# Antibody substitutions against a bacterial winged helix-turn-helix protein

The target is a bacterial winged helix-turn-helix domain-containing protein, and the binder is an antibody Fv with a heavy chain (HC) and a light chain (LC).

Target sequence: MRYSEFKNLIEEDLRANPAGKTWKELKASLSLPYSQPCAEWIAQLELDIGLERKEKKGNALIWKLSRA

Starting design: VH: QVQLVQSGAEVKKPGASVKVSCKASGYTFIDDSINWMRQAPGQGLEWMGWIHLVSGVTKYADKFQGRVTFTLDTSISTAYMELSRLRSDDTAVYYCARFRFGEDEDKEYWGQGTLVTVSS VL: DVVMTQSPLSLPVTLGQPASISCRSSQSLVSSGGDTYLHWYLQKPGQSPQLLIYKLSNRYSGVPDRFSGSGSGTDFTLKISRVEAEDVGVYYCMQNLGNVNTFGQGTKLEIK

Every structure and effect on binding described here is a prediction, presumably a reasonable guess, and none has been measured. Numbering is sequential along each chain shown.

The starting design gathers around the target loop from Lys54 to Leu61. LC Tyr37 lies against target Lys57 and Gly58, while the third LC binding loop hydrogen-bonds to target Lys56 and Gly58. HC Trp50 and HC His52 rest on target Leu61, and HC Asp32 and the backbone of HC Phe99 hydrogen-bond to target Asn59. Further out, HC Ile30 touches target Gln36, HC Asp31 forms a salt bridge with target Arg53, and HC Glu103 pairs with target Lys24. Each candidate makes one substitution in the template, meaning the best design so far, and is compared with it.

1. LC S31D replaces a serine in the first LC loop that only grazes target Lys57. The candidate is a better predicted binder and becomes the template. The aspartate lies against that lysine and forms a salt bridge with it, a gain that probably outweighs repulsion from nearby target Glu25.

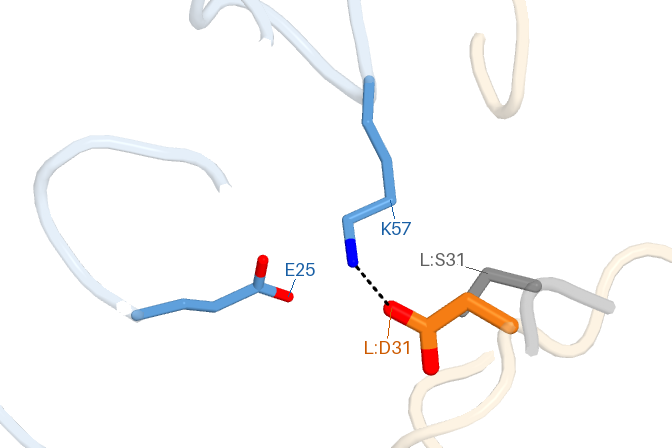
LC S31D is shown with the old side chain in gray, the new one in orange, and target Glu25 and Lys57 in blue. Dashes in these pictures mark polar contacts in a single prediction; the description keeps to bonds found in a majority of the models.

2. LC N99D changes an asparagine in the third LC loop that rests on target Glu55 and hydrogen-bonds to the backbone of target Lys56. The calculation disfavors it. Both contacts persist in the model, so the likely cost is putting a negative charge beside the glutamate.

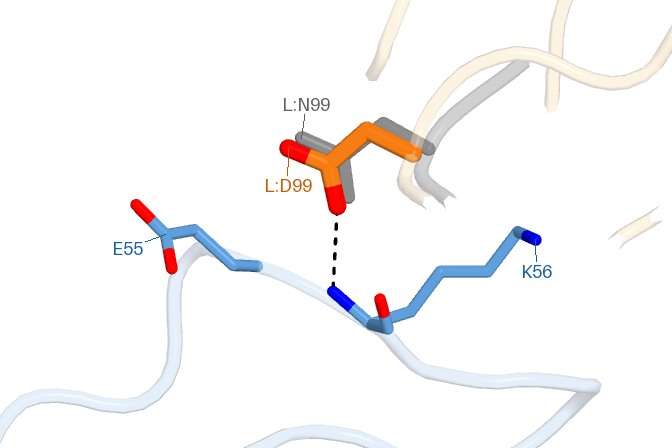
LC N99D appears with target Glu55 and Lys56.

3. LC D31E lengthens the acid that pairs with target Lys57 near target Glu25. This candidate is predicted to bind more weakly. The glutamate keeps the same salt bridge and the same acidic neighbor, so the contacts do not explain the difference. A longer, more flexible side chain may cost more to hold in place.

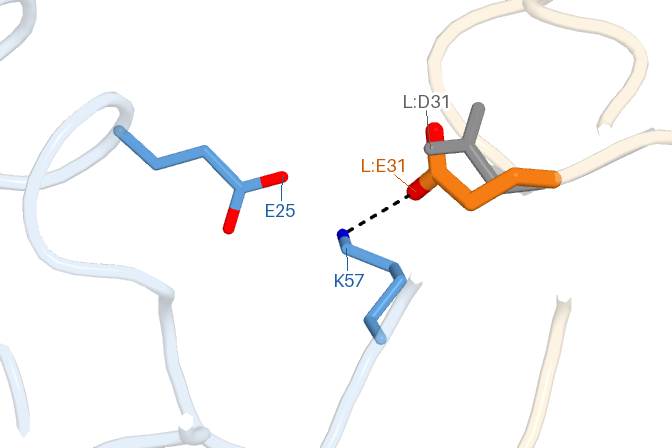
LC D31E is drawn beside target Glu25 and Lys57.

4. LC L97V shortens a leucine in the third LC loop that lightly brushes target Lys56, Lys57 and Gly58. The substitution is expected to hurt. Valine touches them just as lightly, but the backbone of neighboring LC Asn96 loses a hydrogen bond to target Lys56. Branching close to the main chain may disturb the loop's shape.

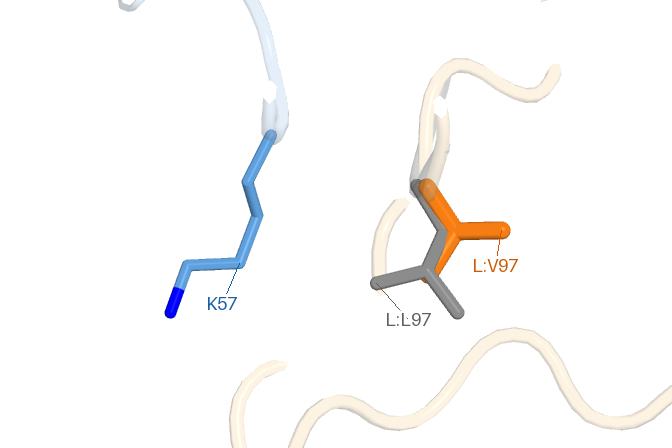
LC L97V is shown near target Lys57.

5. HC D32E extends the aspartate in the first HC loop that hydrogen-bonds to target Asn59. Predicted binding is about the same, and the template stands. The glutamate has no lasting contact with the target, which suggests that the original bond contributes little here.

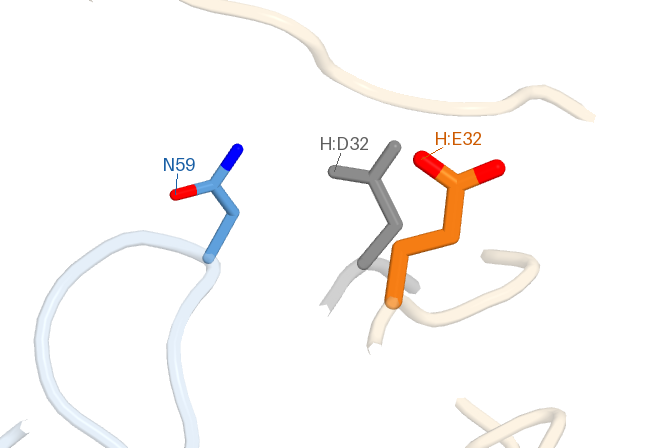
HC D32E appears with target Asn59.

6. LC N99P puts proline in place of the asparagine that meets target Glu55 and the backbone of target Lys56. The result is a far poorer predicted binder. The model finds no reliable pose, so no new contacts can be described. Proline cannot donate a hydrogen bond and restricts the backbone, either of which could upset this loop.

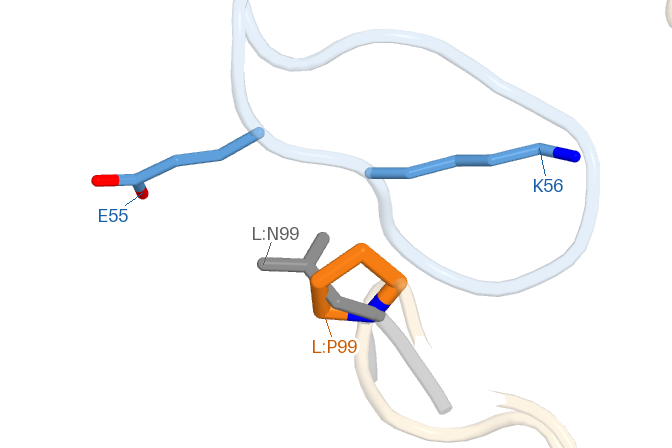
LC N99P is drawn with target Glu55 and Lys56.

7. HC F101D exchanges a phenylalanine in the third HC loop, with no consistent target contact, for aspartate. The calculation strongly favors this candidate, which becomes the template. The aspartate settles against target Asn59 and Ala60. Target Asn59 now bonds to the backbone of HC Arg100 instead of HC Phe99 and gains a bond with LC Asn96, while LC Leu97 meets target Lys57. A small polar residue probably lets the target loop seat more snugly between the chains.

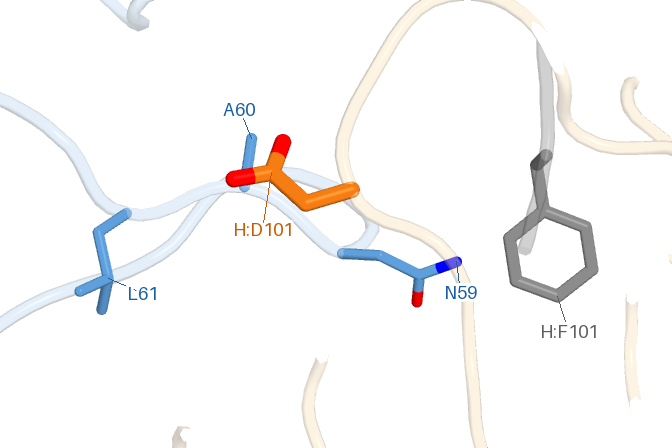
HC F101D is shown with target Asn59, Ala60 and Leu61, the old binder laid onto the new pose.

8. HC H52Y enlarges a ring in the second HC loop that rests on target Leu61. The candidate is predicted to bind more tightly and is carried forward as the template. Tyrosine keeps that contact, reaches target Lys56 and Asn59, and hydrogen-bonds to the latter's backbone. Its broad ring and polar tip seem to suit a loop offering both greasy surface and exposed backbone.

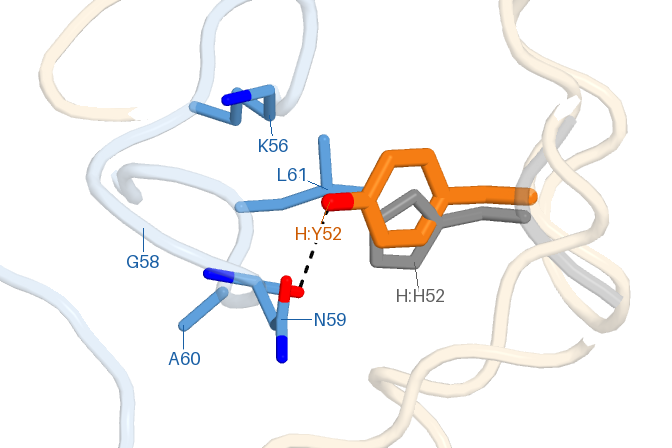
HC H52Y appears with target Lys56 and Gly58 through Leu61.

9. HC Y52G removes the side chain lying against target Lys56, Asn59 and Leu61. This is expected to be a much weaker binder. Glycine holds no steady contact, and the pose shifts. HC Ser33 gains hydrogen bonds to target Asn59, but the first HC loop loses contacts with target Trp23 and Gln36. The ring probably helps set the angle of the whole antibody.

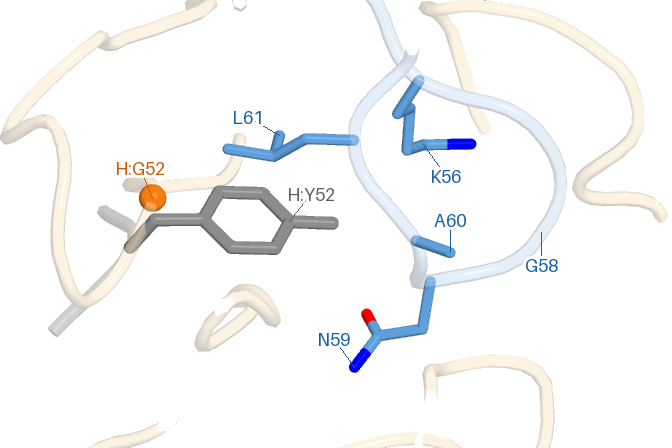
HC Y52G is drawn with target Lys56 and Gly58 through Leu61.

10. HC G102R places a long, positive side chain on the third HC loop, where glycine has no regular contact with the target. The calculation is essentially indifferent, so the template keeps glycine. Arginine finds no steady partner either, presumably because it points toward solvent.

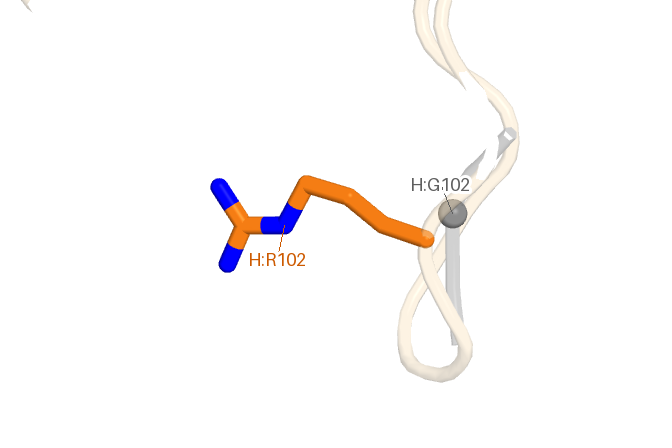
HC G102R is shown with no target residue close enough to draw.

11. HC V57P alters a valine in the second HC loop that touches target Lys54. Predicted binding hardly moves, and the substitution is not kept. Proline touches target Leu61 instead, HC Val54 meets target Ala39, and the backbones of HC Ile30 and HC Val54 bond to target Arg53. Added contacts need not bring a net gain.

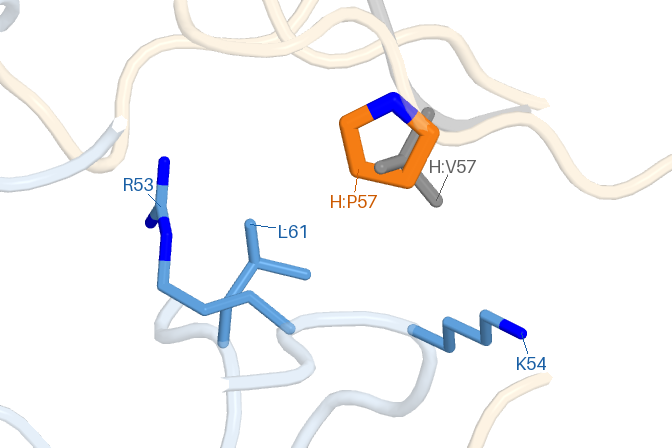
HC V57P appears with target Arg53, Lys54 and Leu61.

12. HC Y52F takes the hydroxyl off the tyrosine that contacts target Lys56, Asn59 and Leu61. The candidate is a poorer predicted binder. Phenylalanine keeps that packing and adds target Ala60, but lacks the bond to the target Asn59 backbone. Although HC Val57 gains target Leu61, HC Ile30 loses target Trp23 and Ile42, and HC Asp31 loses target Ala60. The hydroxyl likely helps keep the HC loops aligned.

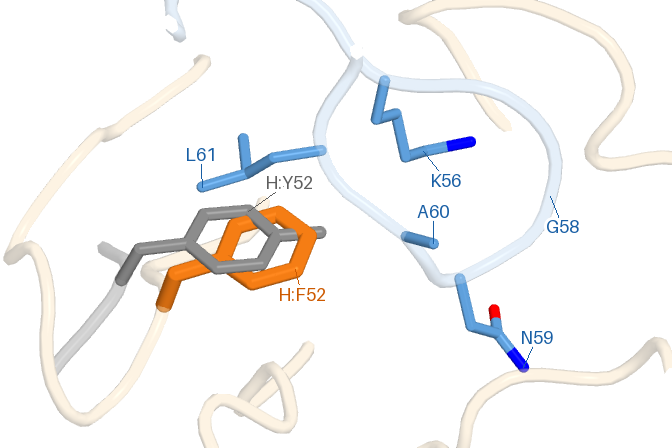
HC Y52F is shown with target Lys56 and Gly58 through Leu61.

13. HC I30T replaces an isoleucine in the first HC loop that now nestles among target Trp23, Gln36, Pro37 and Ile42, its backbone bonded to the glutamine. The substitution is disfavored by the calculation. Threonine keeps only the packing against target Gln36, and HC Asp31 loses its contacts with target Ala60 and Leu61. This largely hydrophobic patch appears to prefer the larger, nonpolar side chain.

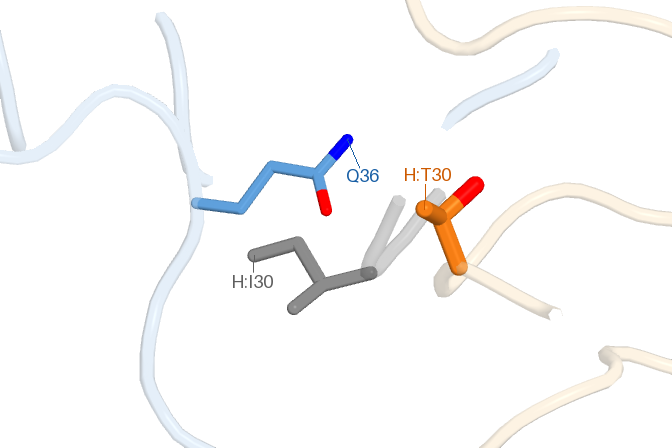
HC I30T is drawn with target Gln36, the old binder laid onto the new pose.

14. HC E103D shortens the acid in the third HC loop that forms a salt bridge with target Lys27 in the template. It is expected neither to help nor to hurt, and glutamate stays. Aspartate loses the bridge and merely skims target Lys24. That ion pair is probably worth little, as is common where water competes for the charges.

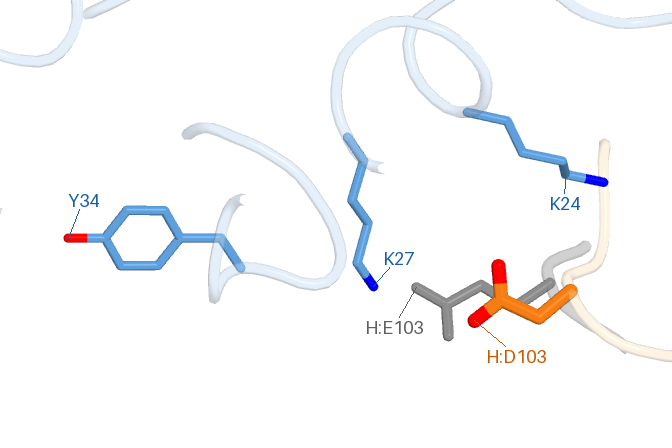
HC E103D appears with target Lys24, Lys27 and Tyr34.

15. LC N96Q lengthens an asparagine in the third LC loop that hydrogen-bonds to target Lys56, Gly58 and Asn59. The candidate is predicted to bind more weakly. Glutamine keeps those bonds, but backbone bonds disappear between HC Arg100 and target Asn59 and between LC Leu97 and target Gly58. The extra methylene may crowd a closely fitted junction.

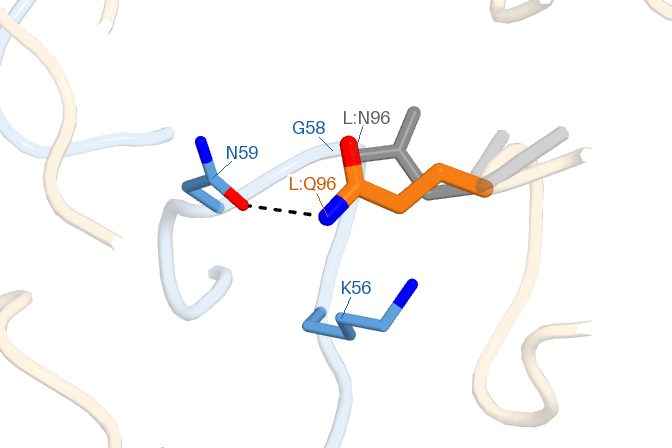
LC N96Q is shown with target Lys56, Gly58 and Asn59.

16. HC F29L swaps a phenylalanine in the first HC loop, which leans on target Gln36, for leucine. Predicted binding is roughly level, leaving the template unchanged. Leucine makes the same contact, so an aromatic ring seems unnecessary here.

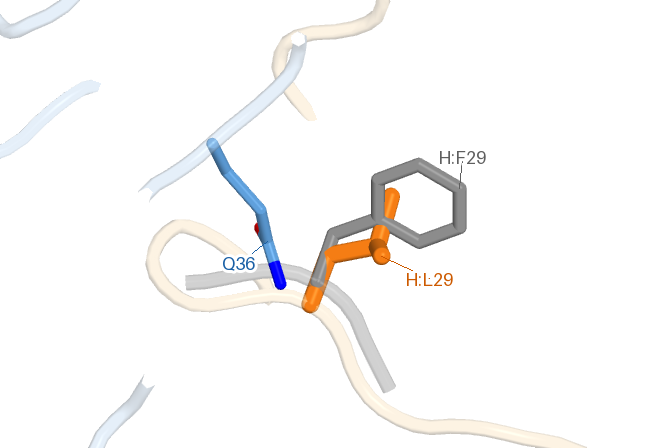
HC F29L is drawn beside target Gln36.

17. LC N99W sets a large ring where asparagine touches target Glu55 and bonds to the target Lys56 backbone. The calculation strongly disfavors it. Tryptophan spreads over target Lys54, Glu55, Lys56 and Leu61 without that bond, and the pose shifts. The HC picks up target Ser35, Ala39 and Trp63 but gives up contacts with target Trp23 and Gln36. The bulk probably levers the antibody out of its earlier seat.

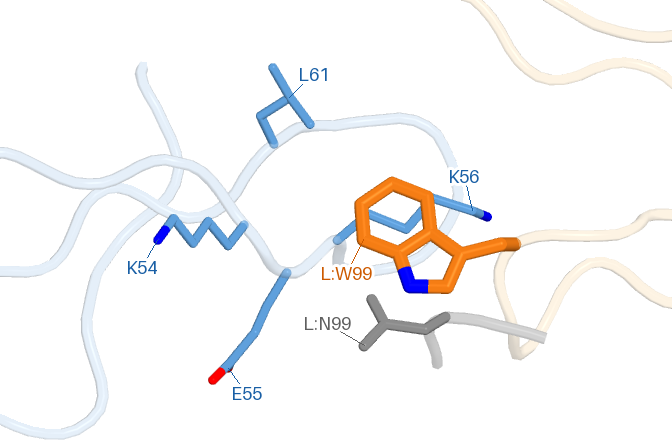
LC N99W appears with target Lys54, Glu55, Lys56 and Leu61.

18. HC Y52T trades the tyrosine spanning target Lys56, Asn59 and Leu61 for a shorter hydroxyl-bearing residue. This is expected to be a far weaker binder. Threonine reaches only target Leu61, and the antibody moves. HC Asp31, Ser33 and Phe99 find new contacts, while HC Phe29 and Ile30 lose contacts with the patch around target Trp23 and Gln36. A hydroxyl apparently needs the ring's reach and bulk to serve here.

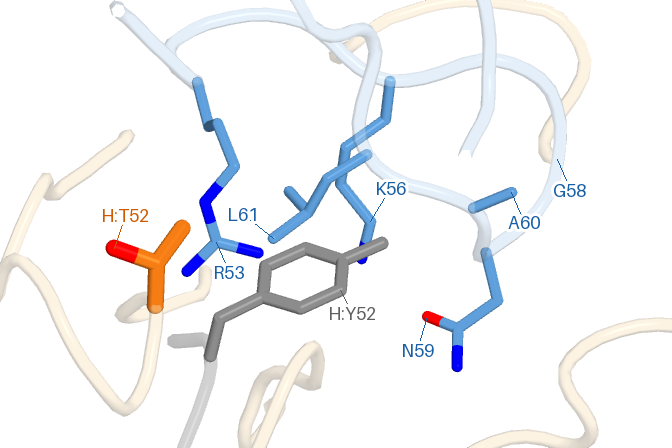
HC Y52T is shown with target Arg53, Lys56 and Gly58 through Leu61.

The best design overall is candidate 8, which carries LC S31D, HC F101D and HC H52Y. It is a far better predicted binder than the starting design, and its interface is modelled with confidence.

Final design: VH: QVQLVQSGAEVKKPGASVKVSCKASGYTFIDDSINWMRQAPGQGLEWMGWIYLVSGVTKYADKFQGRVTFTLDTSISTAYMELSRLRSDDTAVYYCARFRDGEDEDKEYWGQGTLVTVSS VL: DVVMTQSPLSLPVTLGQPASISCRSSQSLVDSGGDTYLHWYLQKPGQSPQLLIYKLSNRYSGVPDRFSGSGSGTDFTLKISRVEAEDVGVYYCMQNLGNVNTFGQGTKLEIK

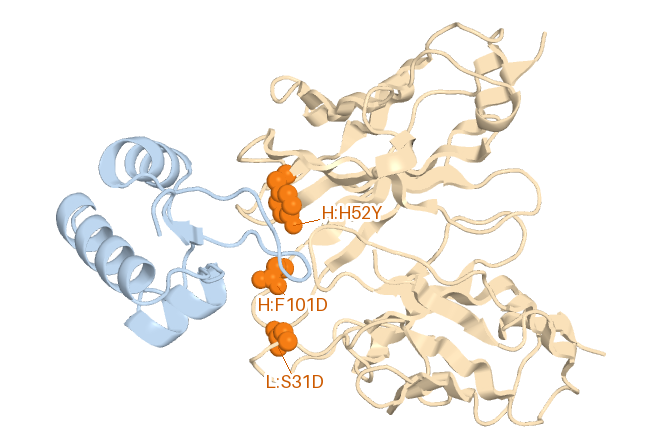
The final complex is shown with the target in pale blue, the binder in pale orange, and side chains that differ from the start as orange spheres.

The predictions favor a binder that closely fits the target loop from Lys54 to Leu61, with hydrogen bonds to its backbone. They prefer tyrosine at HC 52, for both ring and hydroxyl, and aspartate over phenylalanine at HC 101, beside target Asn59 and Ala60. On the LC, they favor a short acid at 31 to meet target Lys57 and compact, neutral asparagines at 96 and 99. A hydrophobic isoleucine at HC 30 adds a further hold around target Trp23, Pro37 and Ile42.

The substitutions tried at HC 29, 32, 57, 102 and 103 make little predicted difference. The calculation argues against longer side chains at LC 31 and 96, valine at LC 97, an acid at LC 99, threonine at HC 30 and phenylalanine at HC 52. Above all, it disfavors losing the ring at HC 52 or placing proline or tryptophan at LC 99.